# Fitting a minibinder to the helical flank of Vfr

A strip of hydrophobic side chains, interrupted by threonines and bordered by charges, poses a mixed chemical problem. A binder has to cover the greasy surface while compensating any polar group it cuts off from water. Such a site lies on Vfr, the cAMP-activated global transcriptional regulator of Pseudomonas aeruginosa. All structures and binding outcomes here come from computer prediction, not from measurement.

The target sequence: MVAITHTPKLKHLDKLLAHCHRRRYTAKSTIIYAGDRCETLFFIIKGSVTILIEDDDGREMIIGYLNSGDFFGELGLFEKEGSEQERSAWVRAKVECEVAEISYAKFRELSQQDSEILYTLGSQMADRLRKTTRKVGDLAFLDVTGRVARTLLDLCQQPDAMTHPDGMQIKITRQEIGRIVGCSREMVGRVLKSLEEQGLVHVKGKTMVVFGTR

The starting minibinder, 67 residues long: RMTFEEFYESLPRSRRAKFQALYDAFKELRAEDGDGDISESMFIAVQKYLDSQMAAFLRFFFGEDDQ

Modelled complex:
Amino acid sequence: MVAITHTPKLKHLDKLLAHCHRRRYTAKSTIIYAGDRCETLFFIIKGSVTILIEDDDGREMIIGYLNSGDFFGELGLFEKEGSEQERSAWVRAKVECEVAEISYAKFRELSQQDSEILYTLGSQMADRLRKTTRKVGDLAFLDVTGRVARTLLDLCQQPDAMTHPDGMQIKITRQEIGRIVGCSREMVGRVLKSLEEQGLVHVKGKTMVVFGTR
Amino acid sequence: RMTFEEFYESLPRSRRAKFQALYDAFKELRAEDGDGDISESMFIAVQKYLDSQMAAFLRFFFGEDDQ
């Protein structure tokens, strides 16, 4: 899971946005296709997106979520001209999104005059690197029960989690948890059932209350 | 493989209280076979993505002109 730790100050953001093309994306639509040419940087004005990868067998894994104030599409931003400039992952709208789009060339030009924007982007890149490193460790070293438990706790820290008298309330499908932790929907169901029987979560459809959080 | 117990012990004490009930149930659940190993192909895919992030991060801070 990736959490936003830095957002540009309002004044610097307005300056950047003045040079962007704004675009709306409906929920579930693909914003970035893996393998596409990598020449545009994106900024989430409103909404949330999911970052996904695919293995050689076509199975998907969710790397993380990004929210308003996050840049994405940054992995090719400082590659050499003429180098491979293909997207490393898919990015899909989780909900309806408004996204600002700017060419890499224009962003590099503008950021030379605004160290705060570069600091913001660098901080987000560092945070994502740290979180993906942790995910690799989790995949290598935690069993599926541990990975599901960590996923539930991370989801409680997302902006769309709601406070609840007994903890935090989240909304997510078993399928999506499976794509986060790298296991089947059925295995997620068994782990959730066990956690519920022990009084740690309450599950009703897609809605879950994670007890003891908050 | 890191167990949930090892993860729990790595947390600051102030955060542990929030997870205590989950930790206790996780201990009891550990008596079951819960091993859902990730496929090799997916682990390689996540590693490749991490490598891409690291490369981008290094280019961001060092740039091509900082050779």
């Amino acid at each position: 899971m990736v959490a936003i730790t830095h957002t540009p100050k309002l004044k610097h953001l307005d300056k950047l946005l003045a040079h962007c093309h704004r675009r709306r994306y409906t929920a579930k639509s693909t914003i970035i296709y893996a393998g596409d040419r990598c020449e545009t940087l994106f900024f989430i004005i409103k909404g949330s997106v999911t970052i996904l990868i695919e293995d050689d067998d076509g199975r998907e894994m969710i790397i993380g979520y990004l929210n308003s104030g996050d840049f994405f599409g940054e992995l090719g931003l400082f590659e050499k001209e003429g180098s491979e400039q293909e997207r490393s992952a898919w990015v899909r709208a989780k909900v309806e999104c408004e996204v600002a789009e700017i060419s890499y060339a224009k962003f590099r030009e503008l950021s030379q005059q605004d160290s705060e924007i570069l600091y913001t982007l660098g901080s987000q890149m560092a945070d994502r690197l740290r979180k993906t490193t942790r995910k690799v460790g989790d995949l290598a070293f935690l069993d599926v029960t541990g990975r599901v438990a960590r996923t539930l706790l991370d989801l409680c820290q997302q902006p769309d989690a709601m406070t609840h008298p007994d903890g935090m309330q989240i909304k997510i499908t078993r399928q999506e948890i499976g794509r986060i932790v790298g296991c089947s929907r059925e295995m997620v169901g068994r782990v959730l059932k066990s956690l519920e029987e022990q009084g740690l979560v309450h599950v009703k459809g897609k809605t879950m209350v994670v007890f003891g959080t908050r | 493989r890191m167990t949930f117990e090892e993860f729990y012990e790595s947390l600051p004490r102030s955060r542990r209280a929030k997870f205590q009930a989950l930790y206790d149930a996780f201990k009891e659940l550990r008596a079951e076979d819960g091993d859902g190993d990730i496929s090799e192909s997916m682990f390689i895919a996540v590693q490749k993505y991490l490598d891409s992030q690291m490369a981008a991060f290094l280019r961001f801070f060092f740039g091509e002109d900082d050779q």

At the outset, the binder's third helix lies along the Vfr helix that carries M125, L129, T132 and V136. Each step makes several changes to the incumbent, the best design so far.

## Step 1: I38F, A56S and F60L

Together, I38F, A56S and F60L are expected to enhance affinity. In the loop before the third helix, I38 rests on Vfr's M61 and L139. The larger F38 reaches instead to the target's R59, G182, C183 and S184, with a backbone hydrogen bond to G182.

In the third helix, S56 keeps alanine's contact with Vfr's L75 and adds a hydrogen bond to its backbone. L60 retains the target's F78 and L118 but covers less surface than phenylalanine. The new hydrogen bonds may outweigh that loss, though no change is tested alone. All three carry forward.

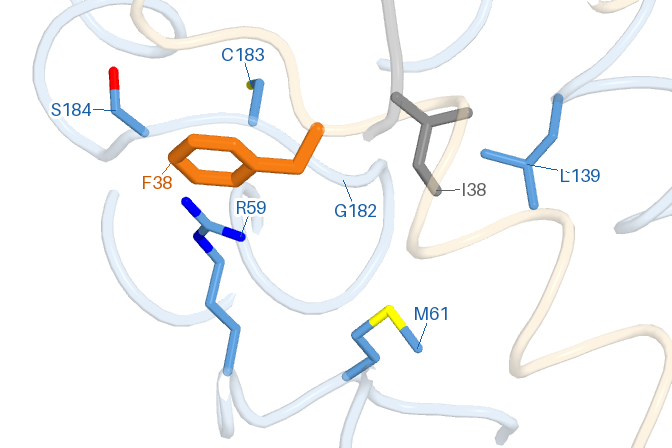
I38F, with the old side chain in gray, the new one in orange, and Vfr's R59, M61, L139 and G182 to S184 in blue. Only one of the repeated predictions is pictured each time, with dashes for its possible hydrogen bonds; the text goes by what most predictions agree on, which may be fewer bonds.

## Step 2: L29R, V46L and Q47L

With L29R, V46L and Q47L, predicted affinity rises sharply. In the second helix, the incumbent's L29 has no lasting partner, whereas R29 lies along Vfr's F141, L142 and D143 and hydrogen-bonds to the F141 backbone.

In the third helix, L46 keeps the target's K135 and V136 and trades I63 and L139 for I53. Q47 only grazes Vfr's V136, but L47 settles against it, as does the binder's L22. Burying that valine among leucines is a plausible source of the gain, although the whole binder also shifts and the credit cannot be divided. This design becomes the incumbent.

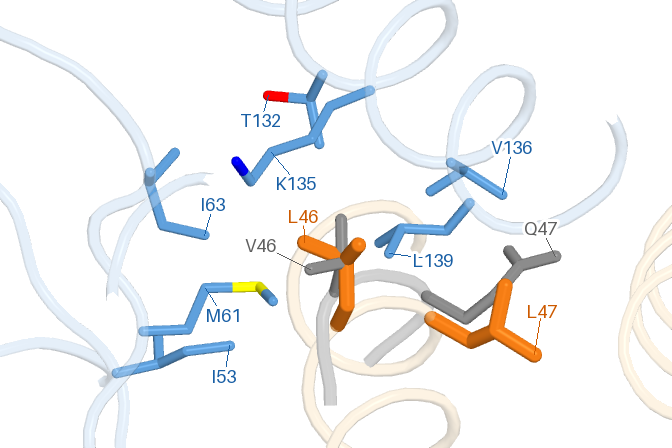
V46L and Q47L among Vfr residues including I53, K135, V136 and L139.

## Step 3: E28R, D51E and D65E

Predicted binding is essentially unchanged by E28R, D51E and D65E. These positions lie in the second helix, third helix and tail, and none holds a contact with Vfr before or after. Even a charge reversal seems to matter little without a partner. The incumbent stays.

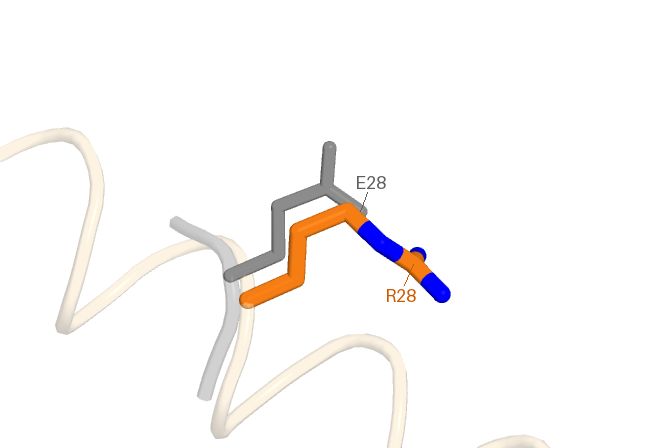
E28R, with no Vfr residue near enough to draw.

## Step 4: A17E, G36S and A55S

A17E, G36S and A55S leave predicted affinity about level. Position 17, in the second helix, stays clear of the target. S36 in the loop brushes Vfr's R59, and S55 in the third helix brushes its E79, where the old residues have no stable contact. Such glancing encounters apparently add little, and the changes are dropped.

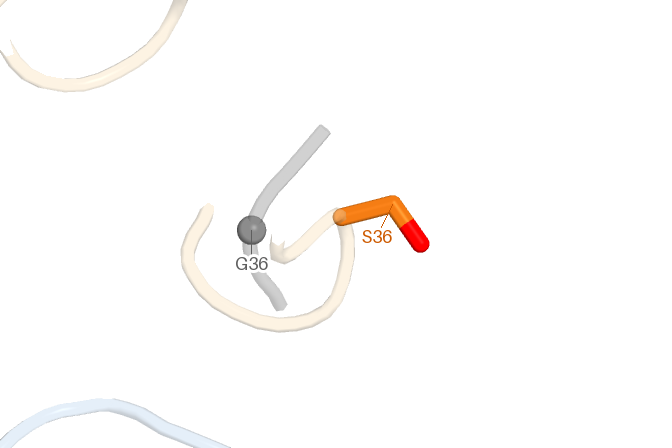
G36S, with no target residue within drawing range.

## Step 5: Q20R, E28R and D51E

The combination of Q20R, E28R and D51E makes no appreciable difference to predicted binding. The arginines make the second helix more positive and E51 lengthens an acid on the third, but neither the old nor the new side chains engage Vfr. The incumbent is retained.

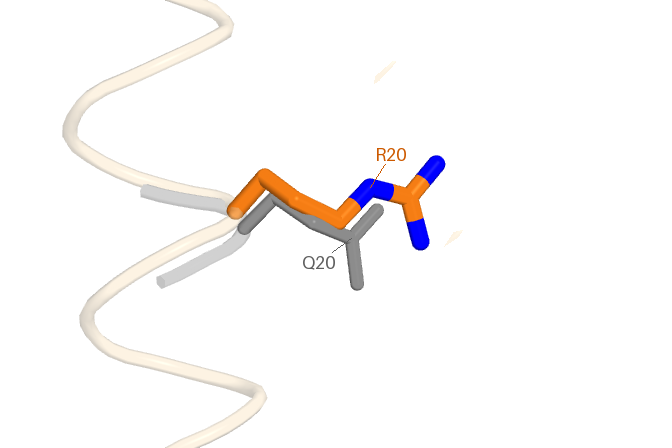
Q20R, with no Vfr residue close enough to appear.

## Step 6: R29A, M54L and R59E

Predicted affinity holds roughly steady with R29A, M54L and R59E. A29 gives up arginine's hydrogen bond and its contacts along Vfr's F141 to D143. In the third helix, L54 covers the target's L129 as methionine does. The binder's E59 stays against Vfr's F78 but loses the salt bridge to E79.

Neither arginine appears essential, although new contacts elsewhere may compensate. The changes are not kept.

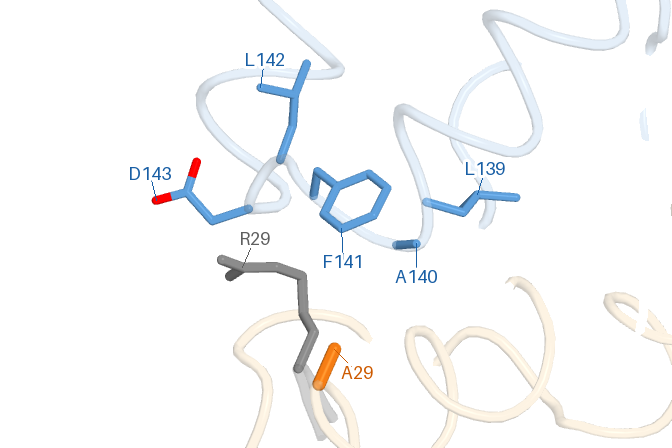
R29A beside Vfr's L139 to D143.

## Step 7: R29F, S41H and Q53S

R29F, S41H and Q53S are predicted to diminish binding. F29 lies along Vfr's A140 to D143 without arginine's hydrogen bond. Early in the third helix, H41 loses serine's hydrogen bond to the target's D55.

Midway along that helix, Q53 fits against Vfr's L75, L129 and T132 and hydrogen-bonds to the threonine, while the shorter S53 hardly reaches the leucines. Leaving polar target groups without their partners may explain the decline. The incumbent stands.

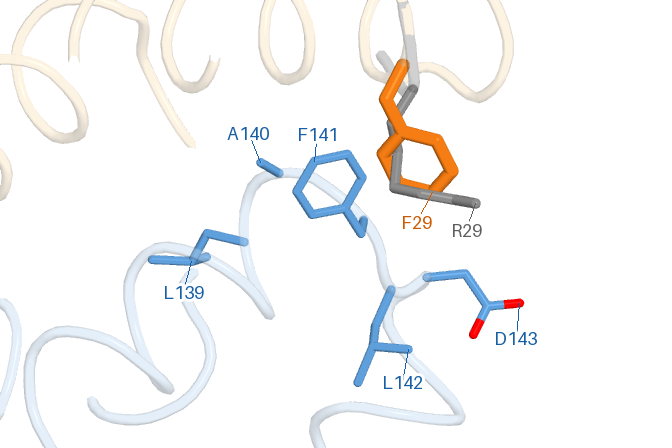
R29F next to the Vfr segment from L139 to D143.

## Step 8: R29I, M42N and Q53E

Predicted binding is weaker with R29I, M42N and Q53E. I29 touches Vfr's F141 and L142, but its side chain cannot hydrogen-bond. In the third helix, M42 spreads over the target's strand residues I53, D55, R59, E60 and M61, whereas the small, polar N42 meets only D55. The neighbouring S41 also loses its hydrogen bond to that aspartate.

E53 preserves the bond to Vfr's T132 and adds contact with R128. The visible losses thus center on positions 29 and 42, but the cost may belong to the combination. Nothing carries forward.

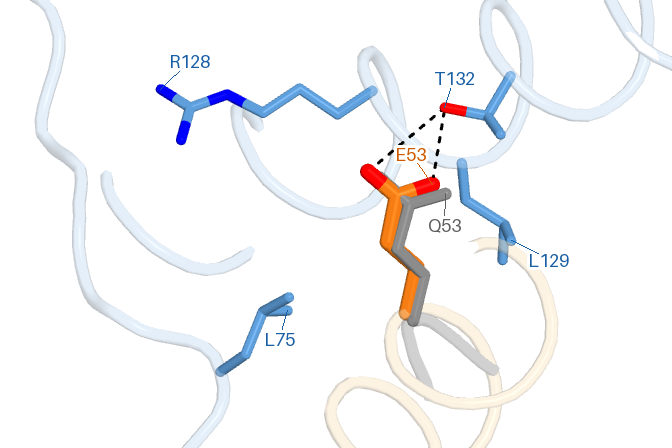
Q53E with Vfr's L75, R128, L129 and T132.

## Step 9: R29S, M42I, Y49F and Q53A

After R29S, M42I, Y49F and Q53A, predicted affinity falls. S29 only skims the target, and I42 keeps Vfr's I53, D55 and M61 while exchanging R59 and E60 for E54. In the third helix, F49 preserves most of tyrosine's contacts, including the target's I53, I63 and L75.

A53 cannot hydrogen-bond to Vfr's T132 and scarcely reaches L75 and L129. This echoes Q53S and suggests that shortening residue 53 is costly, though the other changes may contribute. The incumbent remains.

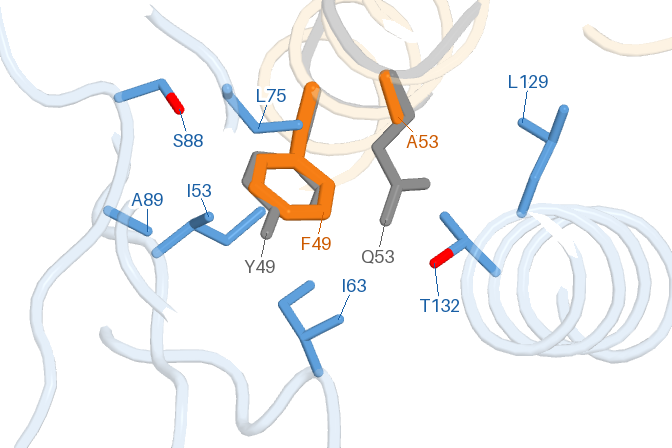
Y49F and Q53A amid Vfr's I53, I63, L75, S88, A89, L129 and T132.

## Step 10: M2K, A25W and Q53N

The set M2K, A25W and Q53N is expected to reduce affinity. Near the binder's N-terminus, K2 loses a backbone hydrogen bond to Vfr's D56, and the adjacent R1 loses its salt bridge to the target's D57. In the second helix, W25 touches Vfr's F141, as alanine does.

N53 has glutamine's amide on a chain one carbon shorter, and it keeps the target's L75 but loses L129 and T132. Reach may therefore matter as much as the functional group. These changes are discarded.

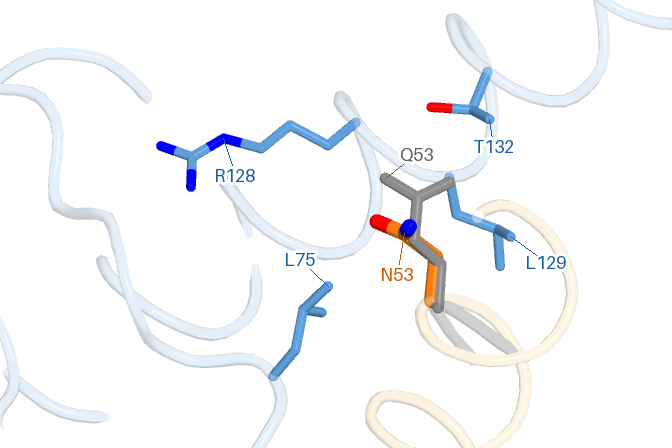
Q53N near Vfr's L75, R128, L129 and T132.

## Step 11: M42N, S52L and R59I

M42N, S52L and R59I have little net effect on predicted affinity. N42 again covers less than methionine, though here it retains Vfr's M61 as well as D55. Further along the third helix, L52 makes fuller contact with the target's L75 than serine does, and I59 keeps Vfr's F78 while losing the E79 salt bridge.

Asparagine at 42 is thus tolerable in some company, perhaps because L52 offsets the lost surface. The incumbent keeps its place.

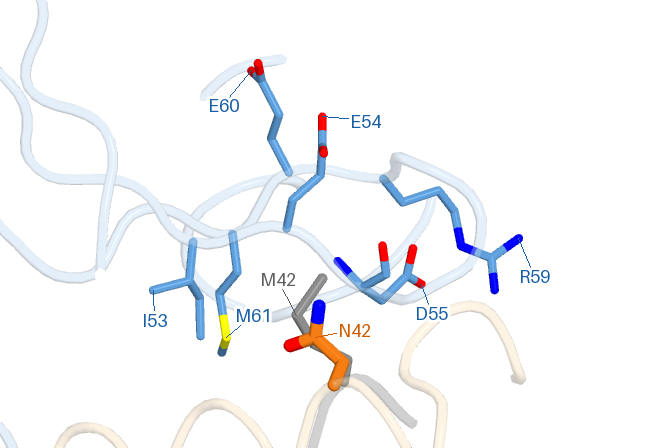
M42N against Vfr's I53 to D55 and R59 to M61.

## Step 12: R29L, D37V and M42F

Predicted binding is slightly weaker with R29L, D37V and M42F. L29 makes only faint contact where arginine has a hydrogen bond. In the loop, V37 loses aspartate's hydrogen bonds to Vfr's S184, although its backbone bonds to the target's R59 and G182.

F42 holds Vfr's I53, D55 and M61 and swaps R59 and E60 for L139, while the binder's S41 loses its hydrogen bond. The new contacts seem not quite to repay the old ones, and the design is set aside.

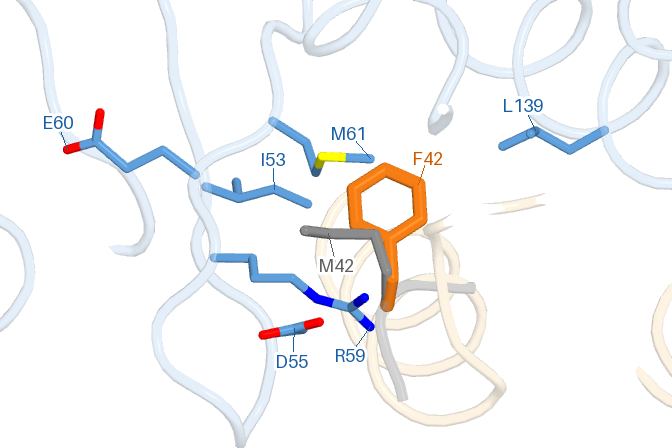
M42F with Vfr's I53, D55, R59 to M61 and L139.

## Step 13: K18F, Q20R, E32R and K48R

K18F, Q20R, E32R and K48R are predicted to boost binding slightly. In the second helix, F18 just grazes Vfr's T133, where lysine has no lasting contact. Positions 20, 32 and 48 stay off the target before and after.

The binder's R29 gains a hydrogen bond to the backbone of Vfr's L139 but also approaches the like-charged R147. The contacts do not clearly explain this small gain. All four changes pass into the new incumbent.

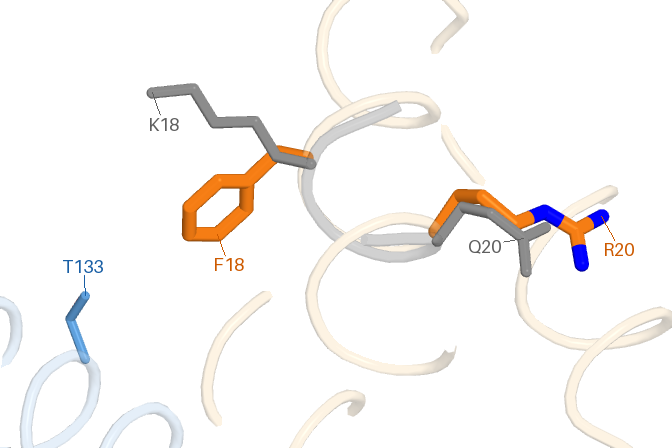
K18F and Q20R, shown with Vfr's T133.

## Step 14: R29L, Q53E and S56A

With R29L, Q53E and S56A, predicted affinity stays much the same. L29 rests on Vfr's A140 and F141, shedding both arginine's hydrogen bonds and its closeness to the target's R147, effects that may cancel. A56 still touches Vfr's L75, so serine's hydrogen bond looks dispensable here.

E53 has glutamine's length and again bonds to the target's T132, which fits the idea that this position needs a polar group at a particular distance. The incumbent is unchanged.

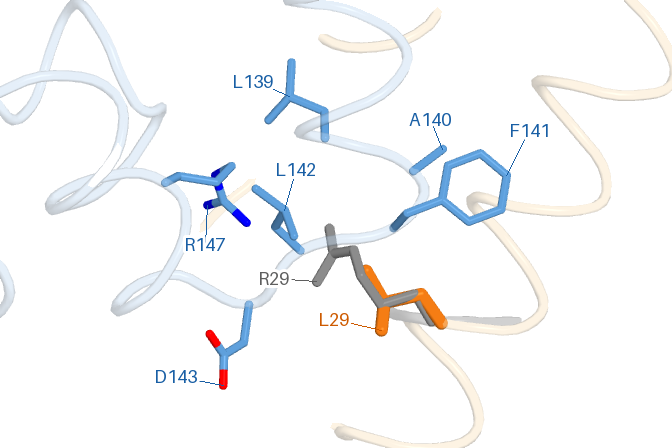
R29L alongside Vfr's L139 to D143 and R147.

## Step 15: R29Y, F38Q, M54V and S56V

Predicted affinity falls with R29Y, F38Q, M54V and S56V. Y29 retains only Vfr's F141. Q38 gains hydrogen bonds to the target's R147 and L139 backbone, but loses the ring's contact with M61. V54 still meets Vfr's L129, and V56 trades its hydrogen bond for contact with the target's M125.

Valine branches close to the backbone and is generally a poor helix former, so these valines may unsettle the third helix. Lost hydrophobic cover at position 38 is another possible cause. None of the changes is adopted.

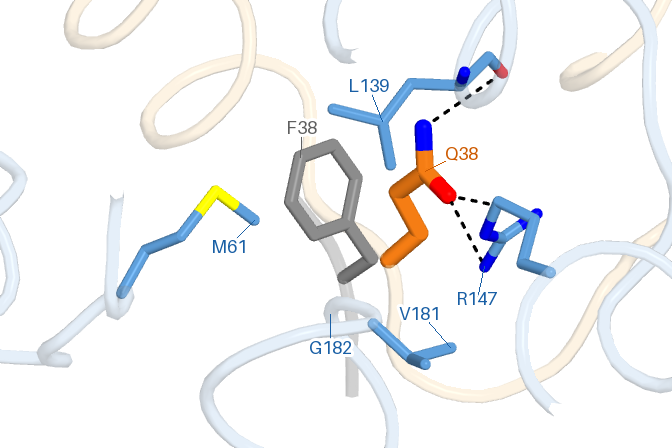
F38Q among Vfr's M61, L139, R147, V181 and G182.

## Step 16: L22F, L50Y, S52F and Q53W

Introducing L22F, L50Y, S52F and Q53W is expected to reduce affinity. F22 extends from Vfr's V136 to G137 and F141. In the third helix, Y50 adds the target's L129 and a hydrogen bond to T133, and F52 leans on Vfr's S88.

W53 reaches the target's E74, M125 and R128 but abandons L129 and T132, while the binder's Y49 loses Vfr's L75 and S88. So much aromatic bulk may crowd a helix face that already fits. The incumbent stays in place.

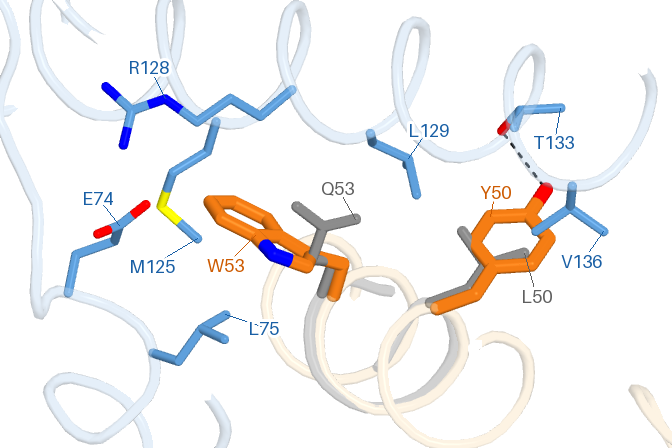
Q53W and L50Y with Vfr's E74, L75, M125, R128, L129, T133 and V136.

## The resulting design

The best design overall is the incumbent from step 13: RMTFEEFYESLPRSRRAFFRALYDAFKERRARDGDGDFSESMFIALLRYLDSQMASFLRLFFGEDDQ

It combines I38F, A56S and F60L with L29R, V46L and Q47L, followed by K18F, Q20R, E32R and K48R. Its predicted binding is far stronger than that of the starting design, and its interface is modelled with confidence.

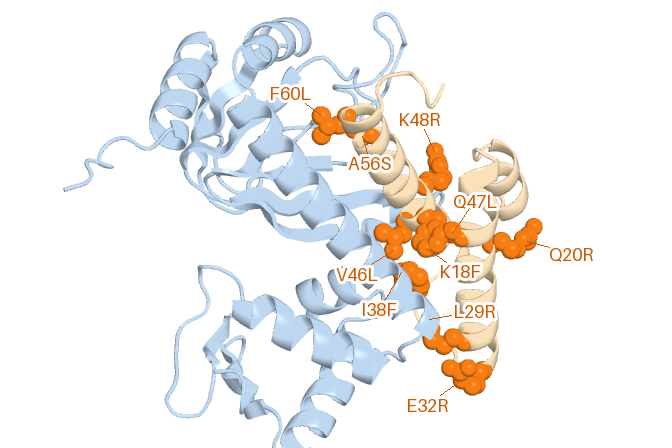
The final complex, with Vfr in pale blue, the binder in pale orange and the side chains that differ from the start as orange spheres.

## What Vfr wants from a binder

The predictions favor a helix with a long hydrophobic face. The binder's F43, L46, L47 and L50, joined by L22, gather around Vfr's V136, and the largest predicted gain comes when leucines at 46 and 47 arrive with R29. Further along, M54 and F57 cover the target's L129, while L60 meets its F78 and L118. On the strand side, M42 and the Y49 ring cover Vfr's I53 and its neighbours.

Within that face, the predictions favor glutamine at 53, or possibly glutamate, to reach Vfr's T132. At the rim they favor an aromatic F38, with D37 and S41 hydrogen-bonding to the target's S184 and D55. Binder positions 29, 56 and 59 can give up their polar contacts in some combinations, and charge changes away from the interface do little.

Because the changes come in groups, these preferences remain inferences. The patterns to avoid are shortening residue 53, stripping several rim hydrogen bonds at once, and loading the middle of the binding helix with valines or extra large rings, all of which accompany weaker predicted binding.